# Designing a minibinder against a Methylocystis carrier domain-containing protein

The target is a carrier domain-containing protein from Methylocystis.

Target sequence: MSVSQPETDGRIQSLLCPLIGNPDSIARHQDLRELGLTSMQMVNLMLSIEAEFDLTIPPSKLVPANFRTIESIESLVRELRH

Starting binder sequence: HLSPEEKRERRIRAQAKLIALVMFKIDESLDSEEEKEKYIKEMRELMEGIFKYMTEEEALKLLEEFRKMEEEKIIETLKKFIKEKEAEQ

Backbone model:
Amino acid sequence: MSVSQPETDGRIQSLLCPLIGNPDSIARHQDLRELGLTSMQMVNLMLSIEAEFDLTIPPSKLVPANFRTIESIESLVRELRH
Amino acid sequence: HLSPEEKRERRIRAQAKLIALVMFKIDESLDSEEEKEKYIKEMRELMEGIFKYMTEEEALKLLEEFRKMEEEKIIETLKKFIKEKEAEQ
Repeated sequence: MSVSQPETDGRIQSLLCPLIGNPDSIARHQDLRELGLTSMQMVNLMLSIEAEFDLTIPPSKLVPANFRTIESIESLVRELRH
Repeated sequence: HLSPEEKRERRIRAQAKLIALVMFKIDESLDSEEEKEKYIKEMRELMEGIFKYMTEEEALKLLEEFRKMEEEKIIETLKKFIKEKEAEQ
């Protein structure tokens, strides 16, 4: 059973805040494309995730579905940390 | 002076940024999820074929150029890059 980790969600939220201005809180299922992030900002988010969680995202995992929402990013991080 | 390992790491990271930018651009510009997946797969294969020829400087230059481009022009530019590198071989 996959357990949601609020700490991980909060860390991802913190990485998103500088990119999108002053959001109150981003819903876990919110499509990040709808927040107006440019493609380059998504690249910067990817790099920030790698730095924050001390991991390297393999090229095979660089697909849109893995970065669609906070939930998808959390799932990716959880998968790579194993 | 950067070690050979540090130079390799910087090159690989620059290429990863380029892959990610292209993927997000395709995701941004196309409507069909099936079409996106096909395009991303084709583009990834194209880019993997040229990464052995691509320096860090070239990857960063393309990254900056692609920031401002629509995906169709990105595809044309990558194909031109491949032809130029193959001619140099």

All structures and binding effects described here are computed predictions, not experimental measurements.

## 1. Met23 to Gly

Is the Met23 to Gly mutant predicted to outperform the starting binder? No, it underperforms by a wide margin.

Met23, on the binder's first helix, rests against the target's Leu62, Val63 and Pro64. With glycine there, no reliable complex is modelled. Losing that hydrophobic side chain probably hurts, and glycine may also loosen the helix. The starting binder remains the parent sequence.

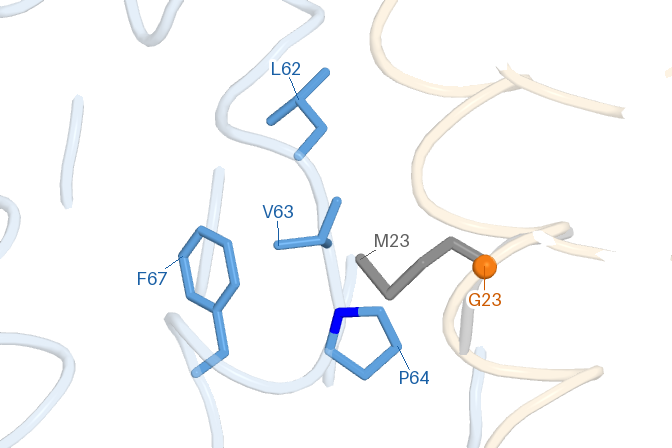
Met23 to Gly near target Leu62, Val63, Pro64 and Phe67, with the old side chain gray, the new residue orange and target residues blue. The close-ups each come from a single predicted structure, whose polar contacts are dashed; the text counts only contacts that most of the models share.

## 2. Phe51 to Leu

True or false: Phe51 to Leu weakens predicted binding. False, it becomes much stronger.

On the binder's second helix, Phe51 has no lasting contact with the target. Leucine settles against target Pro59, as does the binder's nearby Met47, although binder Ala20 and Met23 ease away from target Met46 and Val63, respectively. The smaller hydrophobic side chain may let this helix fit better against the proline ring. This mutant becomes the parent sequence.

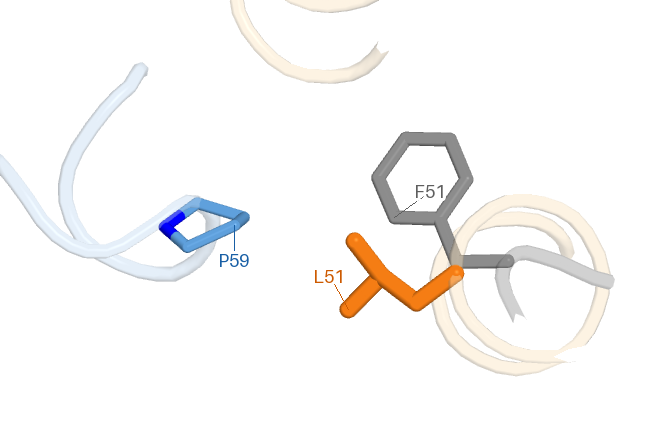
Phe51 to Leu beside target Pro59, with the old binder overlaid on the new pose.

## 3. Arg13 to Val, Ala20 to Leu, Arg67 to Met

Suppose Arg13 to Val, Ala20 to Leu and Arg67 to Met were introduced. What would happen to predicted binding? It would weaken sharply.

In the parent sequence, Arg13 grazes target Leu47, Ala20 sits just within reach of target Val43, Met46 and Leu62, and third-helix Arg67 lies against target Met40. The mutant cannot be placed with confidence. Leucine may overcrowd the space around position 20, but the mutations cannot be judged separately.

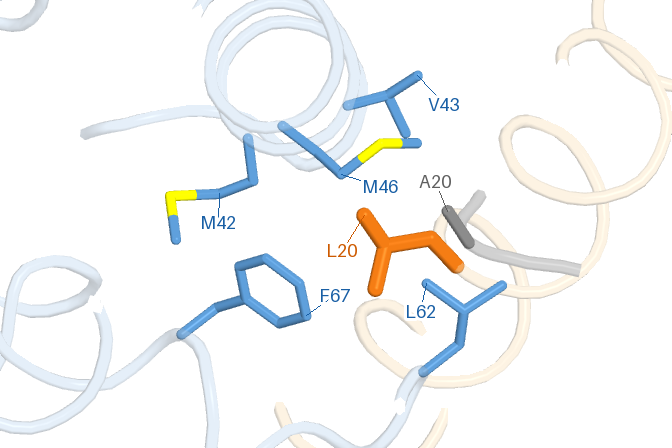
Ala20 to Leu among target Met42, Val43, Met46, Leu62 and Phe67.

## 4. Asp27 to Glu, Glu28 to Asp, Glu33 to Asp

True or false: Asp27 to Glu, Glu28 to Asp and Glu33 to Asp together strengthen modelled binding. False; it gets much weaker.

Binder position 27, on the first helix, keeps its salt bridges to target Arg33 and Arg68. Position 28 still touches the target only lightly, and second-helix position 33 loses a faint contact with Arg33. Every charge is preserved, which suggests that side-chain length matters somewhere in this group.

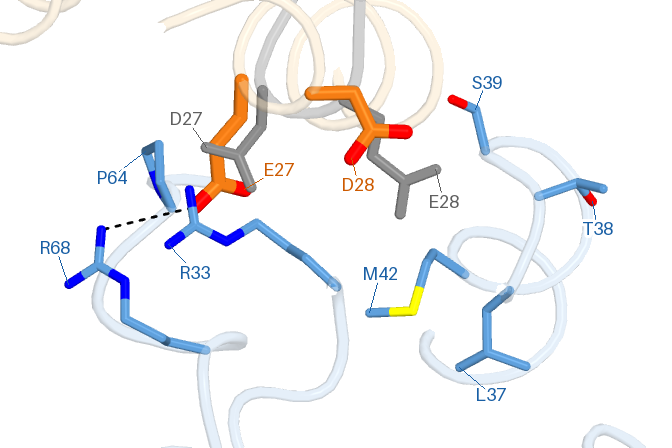
Asp27 to Glu and Glu28 to Asp near target Arg33, Ser39, Pro64 and Arg68.

## 5. Arg13 to Ile, Glu28 to His, Ile40 to Ser

Hypothetically, would Arg13 to Ile, Glu28 to His and Ile40 to Ser make predicted binding worse or better? Far worse.

The binder's Arg13 and Glu28 only skim the target, while Ile40, on the second helix, leans on target Pro64. No convincing bound arrangement emerges for the mutant. Giving up hydrophobic contact with the proline, or negative charge near target Arg33, could contribute.

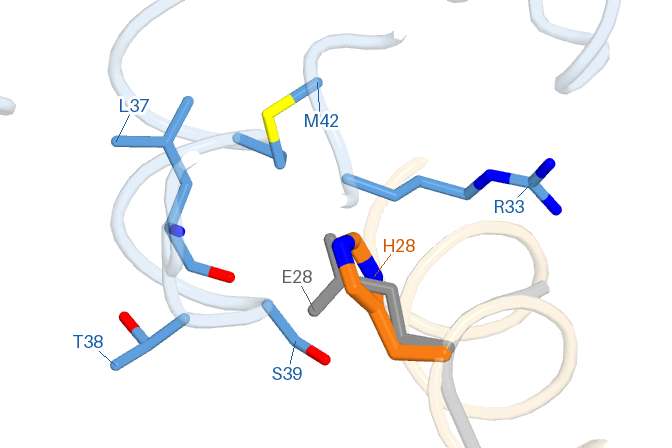
Glu28 to His beside target Arg33, Leu37, Thr38, Ser39 and Met42.

## 6. Arg13 to Tyr

Does the Arg13 to Tyr mutant outperform the parent sequence in computed binding? No, it falls far short.

Arginine at this first-helix position only brushes target Leu47, whereas tyrosine sits against it. An aromatic ring beside leucine looks reasonable, so the contacts do not explain the loss.

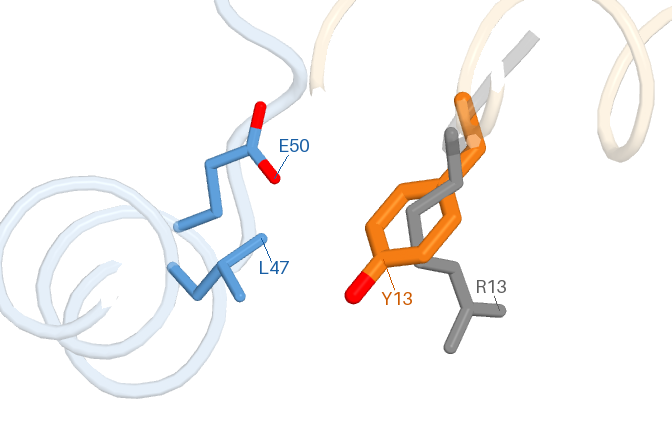
Arg13 to Tyr near target Leu47 and Glu50.

## 7. Phe24 to Met

True or false: Phe24 to Met is expected to make a weaker binder. True, and by a large margin.

From the binder's first helix, Phe24 nestles among target Ser39, Met42, Val43 and Phe67. Methionine trades Val43 and Phe67 for target Met46 and Pro64. Meanwhile, binder Ala20 gains Met46 and binder Leu21 loses Ser39. The site appears to prefer a broad, rigid ring to a flexible hydrophobic chain.

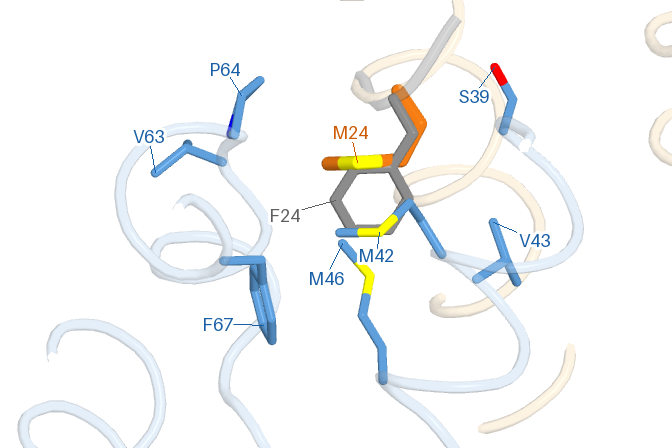
Phe24 to Met among target Ser39, Met42, Val43, Met46, Pro64 and Phe67.

## 8. Lys25 to Leu

Suppose the binder carried Lys25 to Leu. What would happen to its modelled binding? It would drop steeply.

Like lysine, leucine at this first-helix position touches target Ser39, and a backbone hydrogen bond is added. Other contacts rearrange: binder Lys17 gains a salt bridge to target Glu50, while binder Ile19 and Ile40 release target Leu62 and Pro64, respectively. Those hydrophobic losses may outweigh the gains.

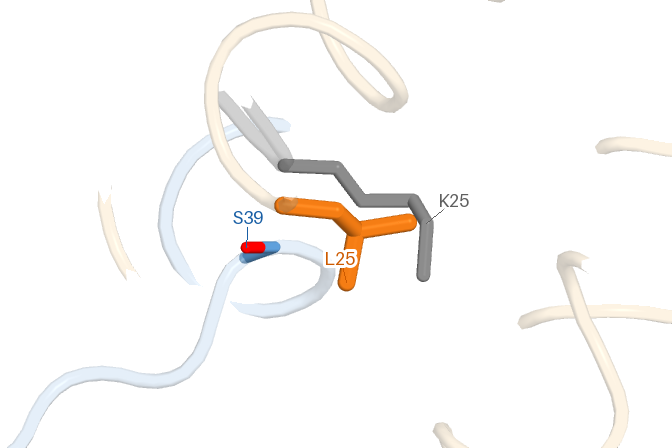
Lys25 to Leu beside target Ser39.

## 9. Ala16 to Leu, Met23 to Val, Lys25 to Thr

True or false: Ala16 to Leu, Met23 to Val and Lys25 to Thr strengthen predicted binding. False; it gets weaker.

On the binder's first helix, Leu16 reaches target Pro59, Val23 meets target Val63 and Pro64, and Thr25 draws back from target Ser39. The whole binder shifts, and its Asp27 loses target Arg33, Arg68 and Pro64. A new salt bridge from binder Glu28 to Arg68 apparently does not compensate. No single mutation can be blamed.

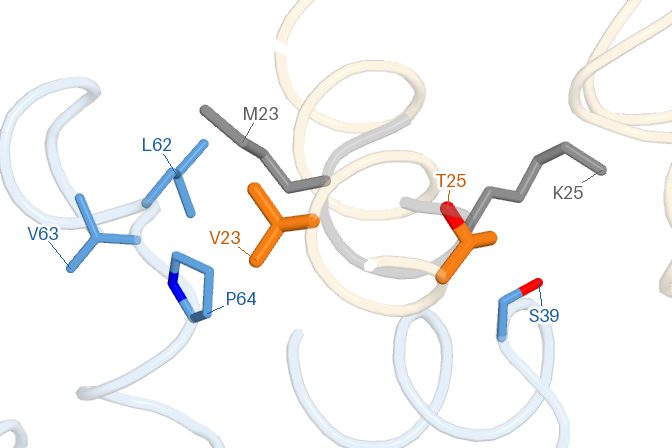
Met23 to Val and Lys25 to Thr near target Ser39, Leu62, Val63 and Pro64.

## 10. Lys17 to Val

Would Lys17 to Val make computed binding worse or better? Worse.

Lys17, on the binder's first helix, lies across target Val43 and Leu47, and valine keeps only Leu47. Some neighbors gain contacts, but binder Ile19 and Ile40 lose target Leu62 and Pro64. Valine branches close to the backbone, which may be awkward at this point in the helix.

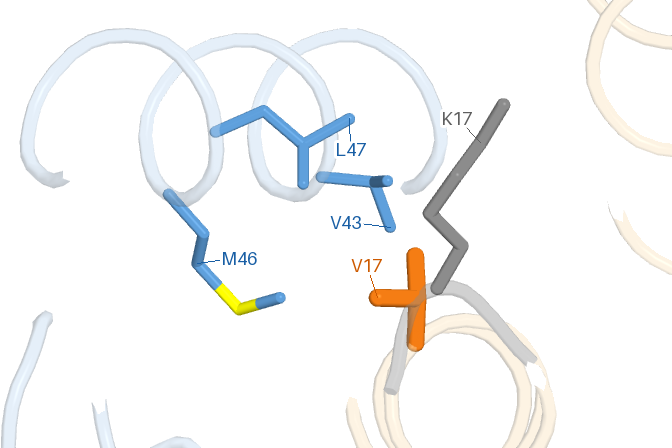
Lys17 to Val facing target Val43, Met46 and Leu47.

## 11. Lys17 to Arg

Is the Lys17 to Arg mutant expected to bind better than the parent sequence? No, they perform alike.

Arginine also keeps target Leu47 and gives up Val43, while binder Glu28 gains contact with target Ser39. Long, flexible and positively charged, it plausibly behaves much like lysine. The parent sequence is unchanged.

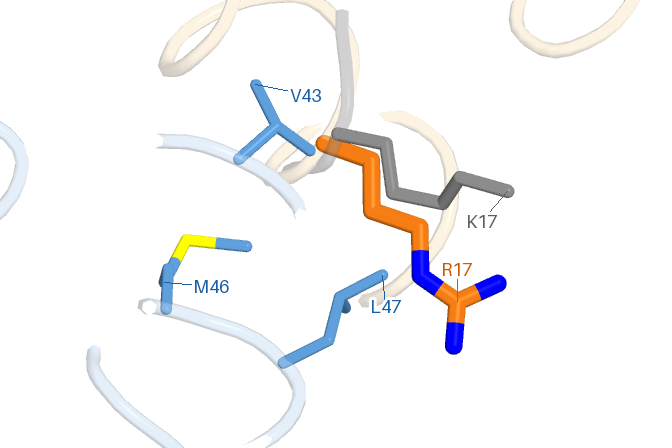
Lys17 to Arg facing target Val43, Met46 and Leu47.

## 12. Ile19 to Val, Phe24 to Tyr, Lys36 to Arg

True or false: Ile19 to Val, Phe24 to Tyr and Lys36 to Arg weaken modelled binding. True, it becomes far weaker.

The mutant has no dependable placement on the target. Valine shortens a first-helix side chain that meets target Leu62, tyrosine brings a hydroxyl into the largely hydrophobic site by target Met42 and Phe67, and arginine keeps a positive charge near target Arg33. Any of these could be unfavorable.

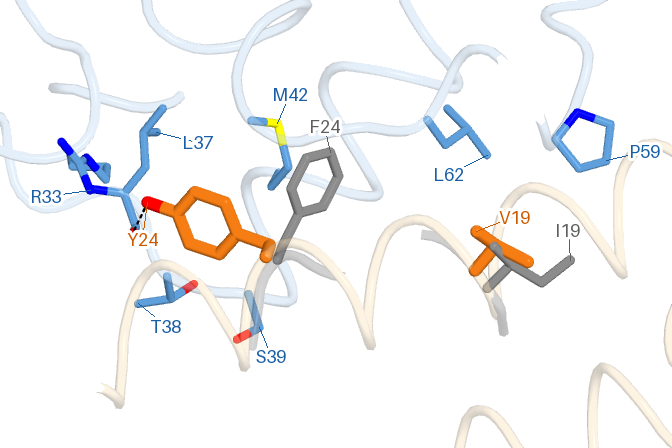
Phe24 to Tyr and Ile19 to Val near target Arg33, Ser39, Met42, Pro59 and Leu62.

## 13. Lys17 to Ser

Suppose Lys17 to Ser were introduced. What would happen to predicted binding? It would improve.

Where lysine presses on target Val43 and Leu47, serine makes only glancing contact with these and Met46, so added contact does not explain the gain. Perhaps a small, neutral residue avoids both the charge of lysine or arginine beside this hydrophobic patch and the branching of valine. Ser17 joins Leu51 in the parent sequence.

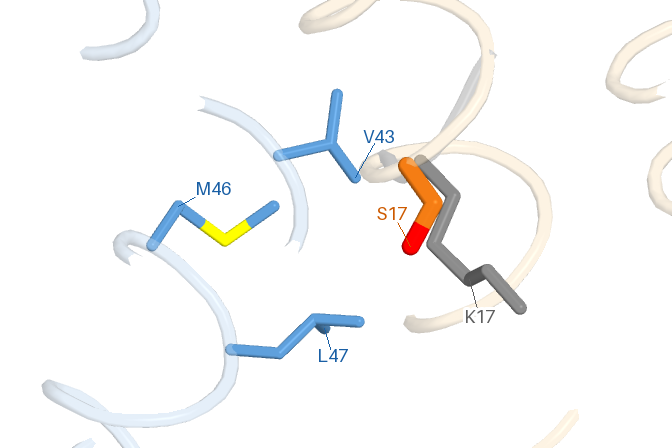
Lys17 to Ser facing target Val43, Met46 and Leu47.

## 14. Phe24 to Val

True or false: Phe24 to Val strengthens computed binding. False; it gets much weaker.

In the parent sequence, Phe24 contacts target Ser39, Met42, Val43 and Phe67, with a backbone hydrogen bond to Ser39. Valine yields no trustworthy complex. It is probably too short to fill the site and, like methionine, lacks the flat ring.

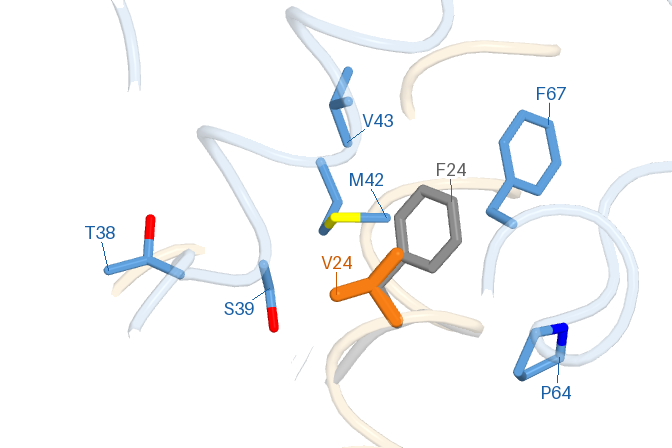
Phe24 to Val, overlaid on the earlier design's pose, among target Ser39, Met42, Val43, Pro64 and Phe67.

## 15. Ile40 to Phe, Arg67 to Gln, Glu72 to Ser

Hypothetically, would Ile40 to Phe, Arg67 to Gln and Glu72 to Ser make predicted binding worse or better? Better.

Binder Ile40 now only grazes target Pro64, whereas phenylalanine rests against it. Binder Met23 and Phe24 also gain Pro64, and Met23 regains target Val63. Gln67 preserves the binder's contact with target Met40, and position 72, on the fourth helix, stays off the interface. Aromatic rings pair well with proline, making Phe40 a plausible contributor, though its effect is not isolated. All three mutations enter the parent sequence.

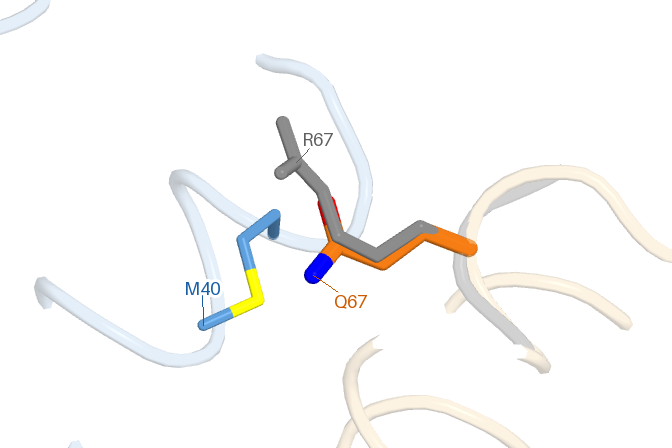
Arg67 to Gln beside target Met40.

## 16. Asp27 to Glu

Does the Asp27 to Glu mutant outperform the parent sequence in modelled binding? No, it underperforms badly.

Like aspartate, glutamate forms salt bridges with target Arg33 and Arg68 and touches target Pro64. It also lies along Arg33, so the contacts reveal no obvious defect. The extra methylene may strain the geometry, which would also fit the result for mutant 4.

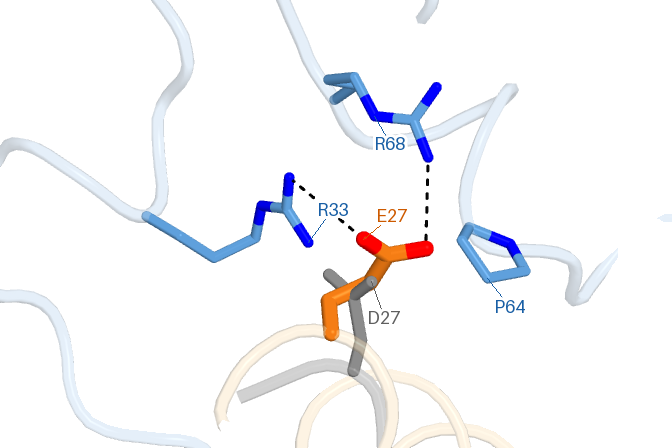
Asp27 to Glu with target Arg33, Pro64 and Arg68.

## What does this target want from a binder?

Mutant 15 is the best design overall, with predicted binding far better than the starting binder's. It carries Lys17 to Ser, Ile40 to Phe, Phe51 to Leu, Arg67 to Gln and Glu72 to Ser.

Final binder sequence: HLSPEEKRERRIRAQASLIALVMFKIDESLDSEEEKEKYFKEMRELMEGILKYMTEEEALKLLEEFQKMEESKIIETLKKFIKEKEAEQ

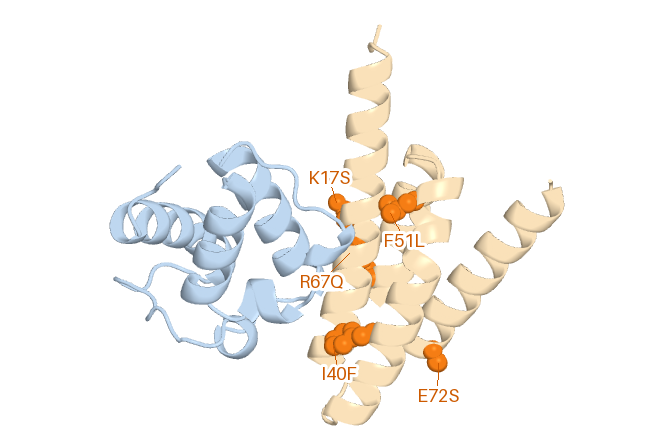
The final complex, with the target pale blue, the binder pale orange and side chains that differ from the start as orange spheres.

The predictions favor an interface centered on the binder's first helix. Phenylalanine at 24 fills the site formed by target Ser39, Met42, Val43, Pro64 and Phe67, and a short acid, aspartate, at 27 pairs with target Arg33 and Arg68. Around them, the binder's hydrophobic Ile19, Ala20, Leu21 and Met23 cover target Met40, Val43, Met46 and Leu62 through Pro64, while its Lys25 and Glu28 make hydrogen bonds to target Ser39. Arginine is preferred at binder position 13, and small, neutral serine at 17.

From the second helix, the predictions favor hydrophobic side chains against the target's prolines: Leu51 and Met47 on Pro59 and, less certainly, Phe40 on Pro64. The binder's third helix meets target Met40 through Leu63 and Gln67.

They argue against glycine at 23, methionine or valine at 24, glutamate at 27, leucine at 25, valine at 17, tyrosine at 13 and phenylalanine at 51. On this target, the size and shape of a side chain appear to matter even when its charge or hydrophobic character is preserved.